Antibody Fv variants against sporulation initiation phosphotransferase F

Target, sporulation initiation phosphotransferase F: MARILLVDDEPSVRLFYSAVLADEGYDVVEAPSGAEALRLLDAEPPDLIVLDIRLRSQSGLELLQHIASHPARVPVIILTAYASFQDDYTTWLAESYVLKSSDPTEFLAEVHRVLDRRMGRSANLPLRPRNTVSDALFPPSS

Starting Fv, with heavy (HC) and light (LC) chains each numbered sequentially: VH: QVQLVQSGAEVKKPGASVKVSCKAFGYIFPYTIIHWVRQAPGQGLEWVGWIVFGYRVARYAQKFQGRVTMTRDTSISTAYMELSRLRSDDTAVYYCARMEPFEPAKLDSWGQGTMVTVSS VL: DIQMTQSPSSVSASVGDRVTIACQASQYVDIYLNWYQQRPGKAPQLLIYKADELASGVPSRFSGSGSGTDFTLTINSLQPEDFATYYCQQSGSDPRTFGGGTKLEIK

Here is the predicted structure of the unmutated complex.
Amino acid sequence: MARILLVDDEPSVRLFYSAVLADEGYDVVEAPSGAEALRLLDAEPPDLIVLDIRLRSQSGLELLQHIASHPARVPVIILTAYASFQDDYTTWLAESYVLKSSDPTEFLAEVHRVLDRRMGRSANLPLRPRNTVSDALFPPSS
Amino acid sequence: QVQLVQSGAEVKKPGASVKVSCKAFGYIFPYTIIHWVRQAPGQGLEWVGWIVFGYRVARYAQKFQGRVTMTRDTSISTAYMELSRLRSDDTAVYYCARMEPFEPAKLDSWGQGTMVTVSS
Amino acid sequence: DIQMTQSPSSVSASVGDRVTIACQASQYVDIYLNWYQQRPGKAPQLLIYKADELASGVPSRFSGSGSGTDFTLTINSLQPEDFATYYCQQSGSDPRTFGGGTKLEIK
């Protein structure tokens, strides 16, 4: 059973997405803040982090950088109400950028895709060849 | 716009179970969250738990874990709360209330309440 | 669990008075604090959410303030229909918890 860490400071939104993920059979751990998210990441790394980059108490982009540099190399899906951050190079550290919606179909599709890629990444296939600067400058097309 | 109508008052003996219904009239979305809150006579409000109407996921206050089950039937727009192994201190009015997840966490529509009396 | 302490437990006031009700959380709840009004024999009704946001249809004589652990509900120019019990409620974490209530008696 995949364990997902859901990071969002808005309690009603966190409740909804936690319920949606649990209904799909995922084990969901919630964090209301970046500080709590980092404590949970250090204590027991999840298989996926779902992150709202608009956090009231902390920069979500800074949090994303800390997660991306963490030895556990946990993949991140950004789930946020704000499209305006999509052009920030820091968001390219995430596997996906999804806008919040009352219809969770796109979100769930991205969760399944990213978790399937994590399983495939553990197979005897080549890891992403990230040895050049040009790979870092151009994110995948949305 | 959404009106929540609850089942009628019940009198139970200790050790029995009770199942309270909460029927929504008007539009209710699958993402709508139904909270259950109780109020003992002359006392304040106490949260029991919630269920997301279109999903099979509920959470309960630790005090009620193992004794409460929240379910729903989406075909008749009805949520249920069942409380088992009743004790006299479970005597209370039980309310259902609506929360919409893409709005701030608030309980903006309440049922009329269901009096549950547990007497020896 | 986060305990919510309301004060006073009751207050008597005259029409036209200004009344304040305090609510204190045992742990940080940020701005996730709601206020409800409950008239005798009726279900609670939402007044204030996110500490200071007025719910739809609520008269402007009601206001809320605070963040963190200390919150206040203020009723300016008290009206006869404001006779009720008032509850604060933190909505930041499970279990969602309520204050003990403040009964407002109008002379």

All structures and binding outcomes here are computed predictions, and none has been checked by experiment.

1. HC Tyr31, in CDR-H1, rests against target Phe16 and Ser102. Does HC p.Tyr31Ser disrupt association with the target? Prediction: No, association is promoted. Serine keeps both contacts, while HC Pro101 trades target Ser12 and Phe16 contacts for packing against Val13. The tyrosine ring may fit awkwardly here. This design becomes the parent, the basis for further substitutions.

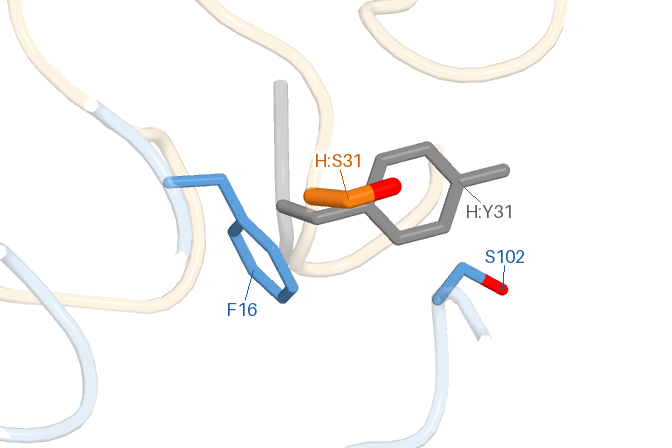
HC p.Tyr31Ser, with the old side chain gray, the new one orange, and target Phe16 and Ser102 blue. The close-ups each come from a single predicted structure, whose polar contacts are dashed; the discussion ignores those that don't recur across predictions.

2. HC Ser31 touches target Phe16 and Ser102. Does HC p.Ser31Arg retain, exceed or fall short of the parent's binding? Prediction: It retains it. Arginine meets the same two residues, suggesting that a long, flexible side chain fits as well as a small one. Serine stays.

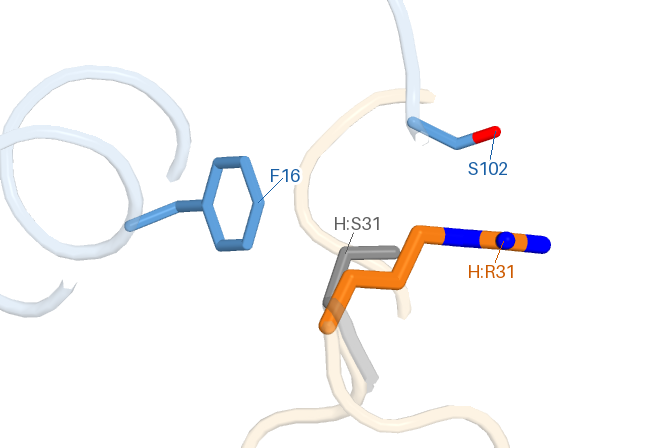
HC p.Ser31Arg with target Phe16 and Ser102.

3. HC Arg59, in CDR-H2, lies against target Leu15 and forms a salt bridge with target Glu30. Is the HC p.Arg59Leu variant a stronger binder? Prediction: No, it is weaker. Leucine makes no lasting contact, probably because it lacks arginine's reach and charge. Arginine stays.

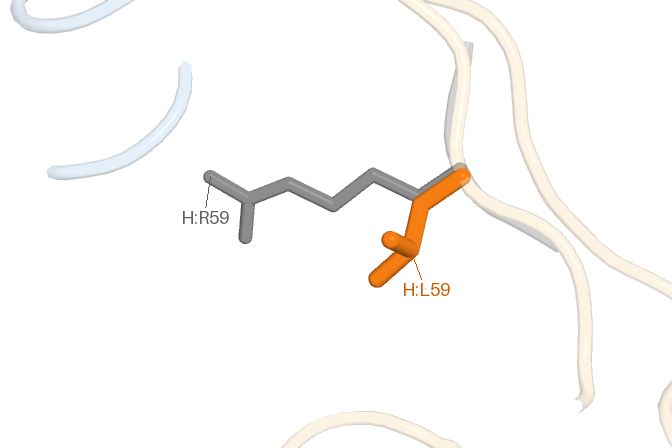
HC p.Arg59Leu, with the parent overlaid on the new pose and no target residue close enough to show.

4. HC Arg56, in CDR-H2, only grazes target Asp23. Would HC p.Arg56Lys tighten or loosen the grip on the target? Prediction: Neither, likely. Lysine keeps the positive charge but has no steady partner, so the original contact probably contributes little. The parent is kept.

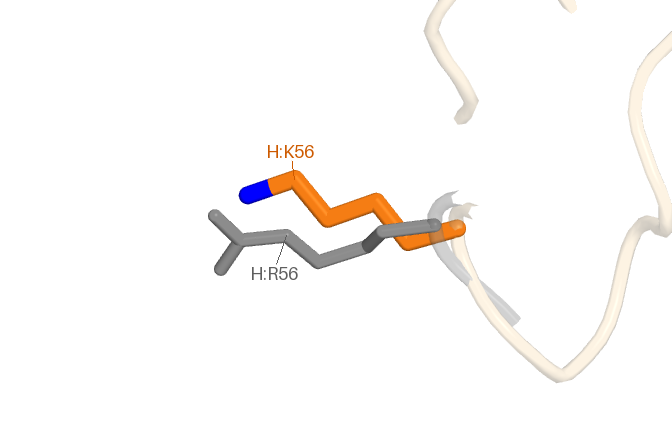
HC p.Arg56Lys, with no target residue close enough to show.

5. HC Pro104, in CDR-H3, has no steady contact with the target. True or false: with HC p.Pro104Gly, the Fv no longer binds as well as the parent. Prediction: False; it binds better. Glycine only brushes target Ser12, but contacts rearrange elsewhere: HC Ile33 gains target Leu15, and HC Tyr55 exchanges target Phe16 and Asp23 for target Pro104. A more flexible loop may let the Fv settle better. This design becomes the parent.

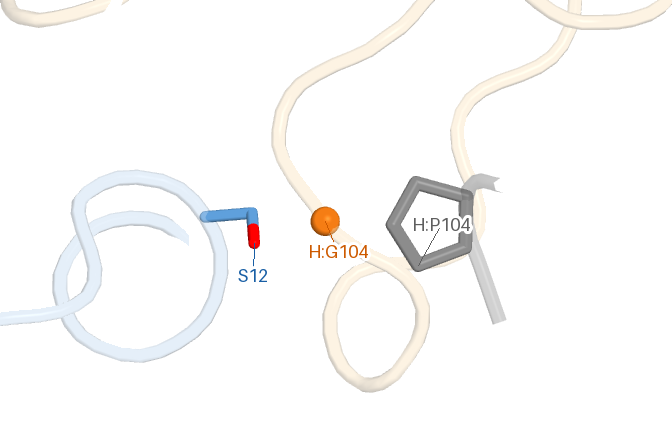
HC p.Pro104Gly with target Ser12, the previous parent overlaid on the new pose.

6. HC Phe29, in CDR-H1, lightly touches target Ser102. What happens to binding with HC p.Phe29Ser? Prediction: It likely stays put. Serine makes the same faint contact, so the ring seems dispensable. The parent is kept.

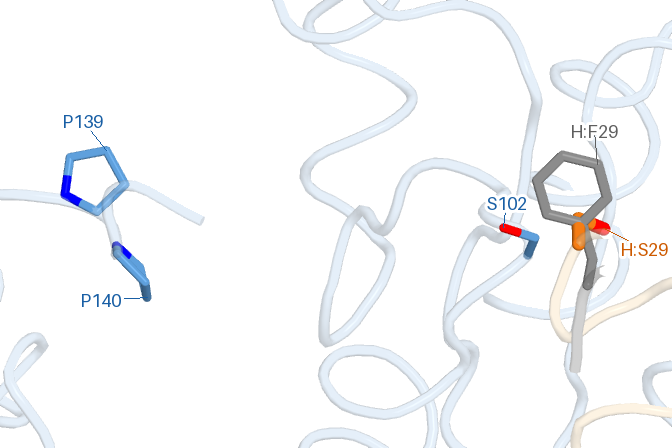
HC p.Phe29Ser with target Ser102, Pro139 and Pro140.

7. HC Pro101, in CDR-H3, sits against target Ser12 and Phe16, and its backbone hydrogen-bonds to that serine. Does HC p.Pro101Ala disrupt association? Prediction: No, association is promoted. Alanine keeps the hydrogen bond and the Phe16 contact, and HC Tyr55 regains target Phe16 and Asp23. Removing proline's ring may relax the loop while keeping the side chain small. This design becomes the parent.

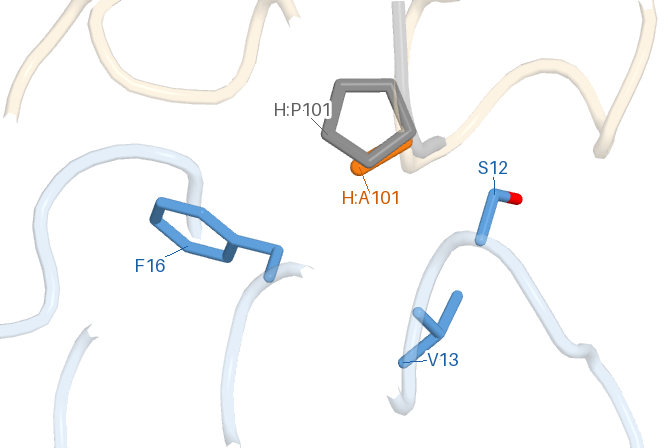
HC p.Pro101Ala with target Ser12, Val13 and Phe16.

8. HC Trp50, in CDR-H2, leans on target Leu15. Does HC p.Trp50Leu retain, exceed or fall short of the parent's binding? Prediction: It retains it. Leucine also reaches Leu15, suggesting that a smaller hydrophobic group suffices against this helix residue. Tryptophan stays.

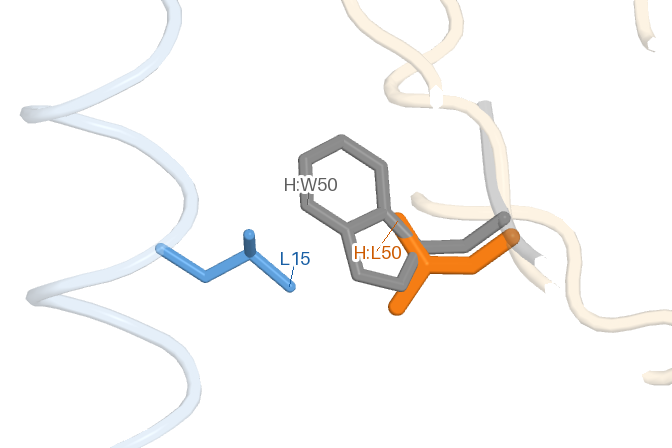
HC p.Trp50Leu with target Leu15.

9. In the current parent, HC Phe29 rests against target Ser102. Is the HC p.Phe29Ile variant a stronger binder? Prediction: No, it binds about as well. Isoleucine only skims Ser102, so close packing here appears to matter little. The parent is kept.

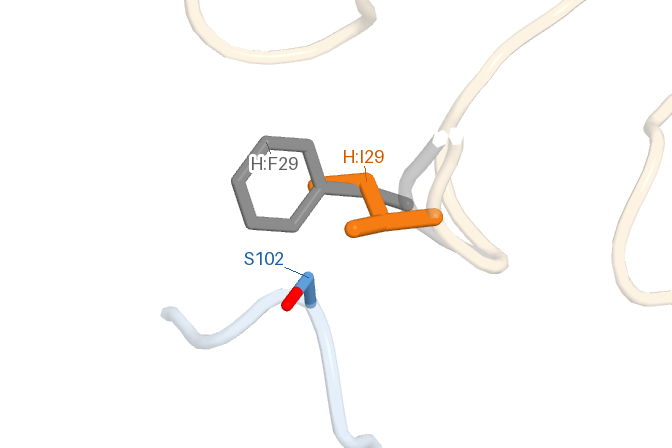
HC p.Phe29Ile with target Ser102.

10. HC Val57, in CDR-H2, contacts target Ala19 and Asp23. Would HC p.Val57Thr tighten or loosen the grip? Prediction: Neither, likely. The similarly shaped threonine stays against Ala19 and hydrogen-bonds to its backbone, but loses Asp23. Gain and loss may cancel. Valine stays.

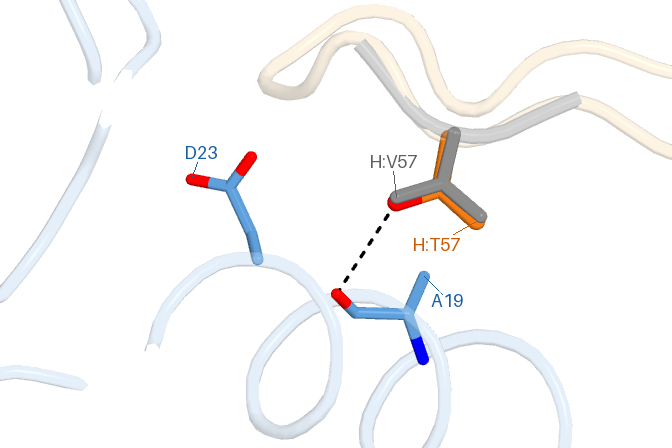
HC p.Val57Thr with target Ala19 and Asp23, the parent overlaid on the new pose.

11. LC Tyr32, in CDR-L1, lies against target Pro11 and hydrogen-bonds to the backbone of target Asp9. True or false: with LC p.Tyr32Arg, the Fv no longer binds as well as the parent. Prediction: True, it binds far less well. Arginine keeps the hydrogen bond and adds salt bridges to target Asp9 and Glu10, but loses Pro11 and sits near the positive target Arg56. HC Ala105 also loses its hold on target Ser12. Repulsion and lost packing probably outweigh the new charge pairs. Tyrosine stays.

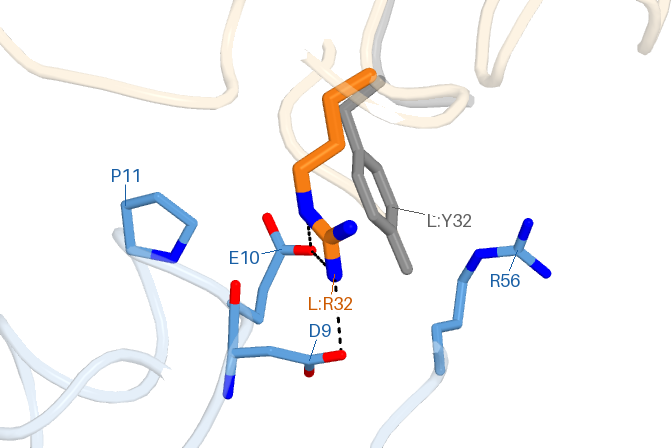
LC p.Tyr32Arg with target Asp9, Glu10, Pro11 and Arg56, the parent overlaid on the new pose.

12. HC Tyr55, in CDR-H2, covers target Phe16, Val20, Asp23 and Pro104. What happens to binding with HC p.Tyr55Trp? Prediction: It likely stays put. Tryptophan covers the same residues, so either aromatic side chain seems to suit this largely hydrophobic patch. The parent is kept.

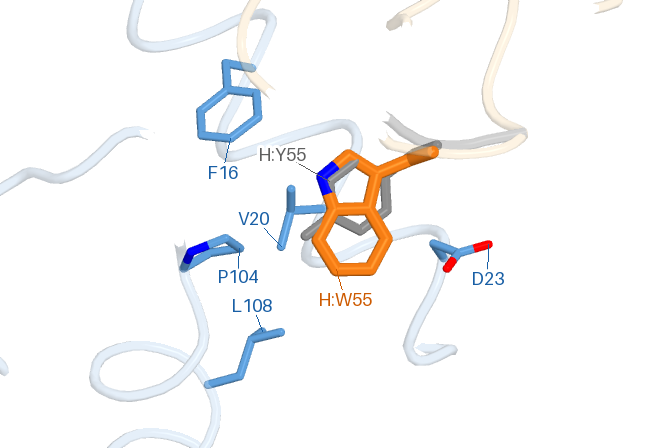
HC p.Tyr55Trp with target Phe16, Val20, Asp23 and Pro104.

13. HC Ala101 touches target Phe16 and hydrogen-bonds through its backbone to target Ser12. Does HC p.Ala101Tyr disrupt association? Prediction: Yes, association is weakened. Tyrosine keeps those contacts, reaches target Val13 and Lys100, and hydrogen-bonds to target Tyr17 and the backbone of target Ser101. However, the pose shifts: HC Tyr55 loses target Phe16 and Asp23, and HC Phe102 loses target Val13. The bulky ring may gain its contacts by displacing the rest of the Fv. Alanine stays.

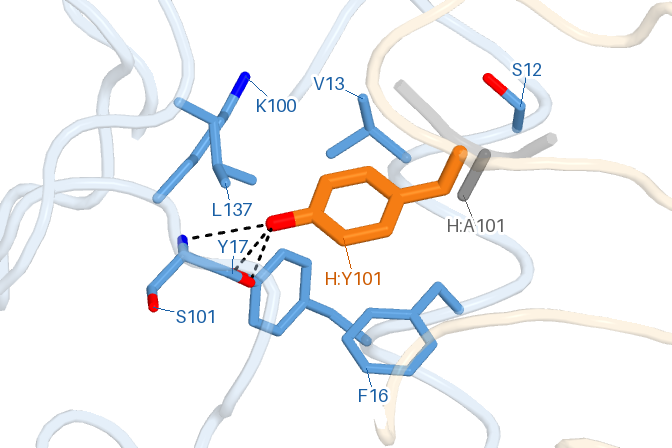
HC p.Ala101Tyr with target Ser12, Val13, Phe16, Tyr17, Lys100 and Ser101.

14. The backbone of LC Gly92, in CDR-L3, hydrogen-bonds to target Arg14. Does LC p.Gly92Asp retain, exceed or fall short of the parent's binding? Prediction: It retains it. Aspartate loses that bond and merely grazes target Pro11 and Arg14, forming no salt bridge. The hydrogen bond may be dispensable. Glycine stays.

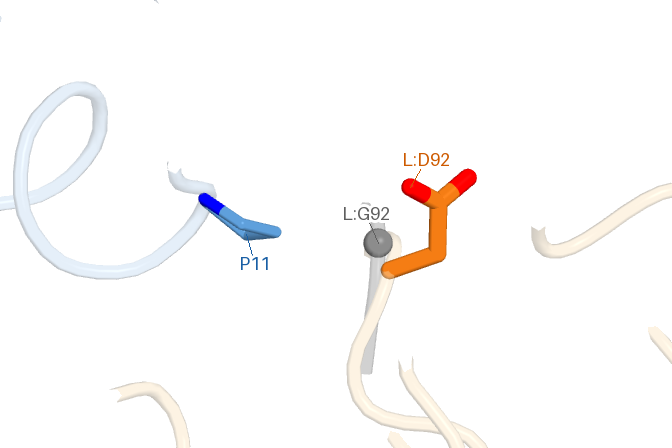
LC p.Gly92Asp with target Pro11.

15. HC Phe29 sits against target Ser102. Is the HC p.Phe29Asn variant a stronger binder? Prediction: No, it binds about as well. Asparagine makes no steady contact, which, together with the serine and isoleucine results, suggests a peripheral position. The parent is kept.

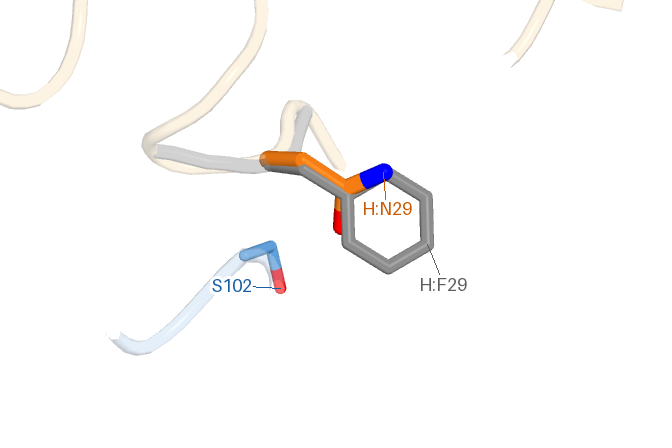
HC p.Phe29Asn with target Ser102.

16. HC Pro30, in CDR-H1, brushes target Phe16 and Ser102. Would HC p.Pro30Ser tighten or loosen the grip? Prediction: Neither, likely. Serine hydrogen-bonds to the backbone of target Ser102, while HC Phe29 loses its packing there, perhaps an even trade. Proline stays.

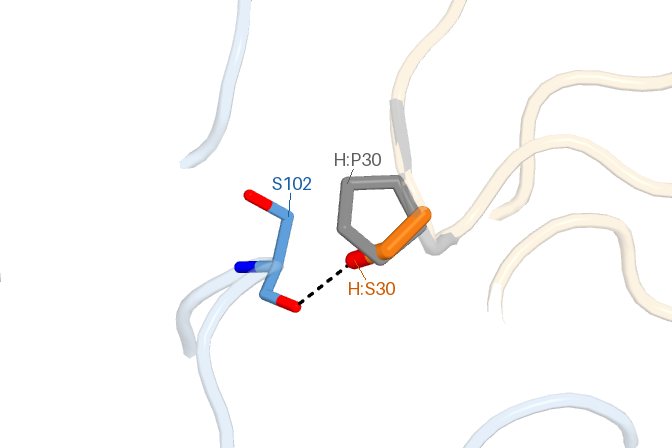
HC p.Pro30Ser with target Ser102.

17. HC Phe102, in CDR-H3, nestles among target Val13, Phe16, Tyr17, Lys100, Ser101 and Ser102. True or false: with HC p.Phe102Leu, the Fv no longer binds as well as the parent. Prediction: False; it binds about as well. Leucine keeps only Lys100 and Ser101, and LC Gly92 loses its bond to target Arg14. The contacts do not explain why these losses are tolerated. The parent is kept.

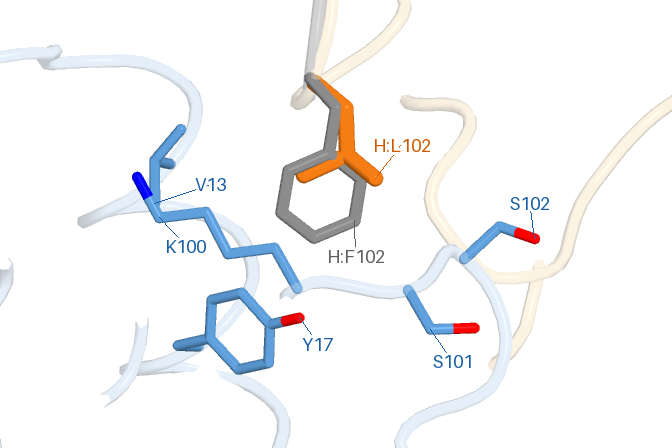
HC p.Phe102Leu with target Val13, Tyr17, Lys100, Ser101 and Ser102, the parent overlaid on the new pose.

The best overall is design 7, which combines HC p.Tyr31Ser, p.Pro104Gly and p.Pro101Ala and is predicted to bind far better than the starting Fv.

Its sequence: VH: QVQLVQSGAEVKKPGASVKVSCKAFGYIFPSTIIHWVRQAPGQGLEWVGWIVFGYRVARYAQKFQGRVTMTRDTSISTAYMELSRLRSDDTAVYYCARMEAFEGAKLDSWGQGTMVTVSS VL: DIQMTQSPSSVSASVGDRVTIACQASQYVDIYLNWYQQRPGKAPQLLIYKADELASGVPSRFSGSGSGTDFTLTINSLQPEDFATYYCQQSGSDPRTFGGGTKLEIK

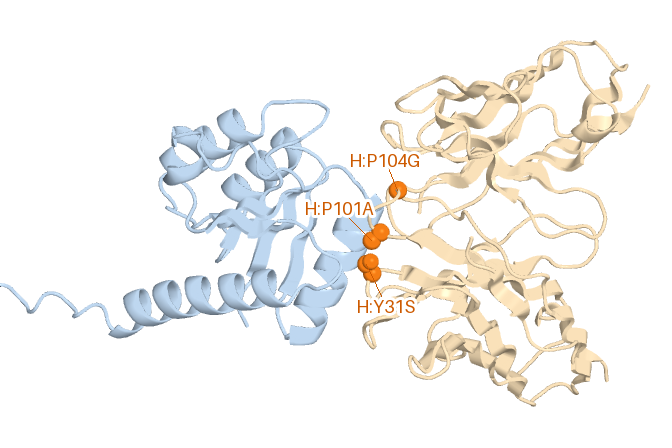
The final complex, with the target pale blue, the Fv pale orange and side chains that differ from the start as orange spheres.

The predictions favor a binder that covers the target helix from Pro11 to Asp23 with mostly hydrophobic groups: an aromatic residue at HC 55 against target Phe16 and Val20, and tryptophan or leucine at HC 50 against target Leu15. In CDR-H3 they favor alanine at HC 101 and glycine at HC 104 over proline, with backbone hydrogen bonds from HC 101 and 105 to target Ser12. They also favor serine or arginine over tyrosine at HC 31, tyrosine at LC 32 beside target Asp9 and Pro11, and arginine at HC 59, although its salt bridge to target Glu30 comes and goes between models.

The substitutions tried at HC 29, 30, 56, 57 and 102 and at LC 92 make little predicted difference. The choices to avoid are leucine at HC 59, a bulky ring at HC 101 and, above all, arginine at LC 32 near target Arg56. The last two add contacts of their own yet weaken predicted binding.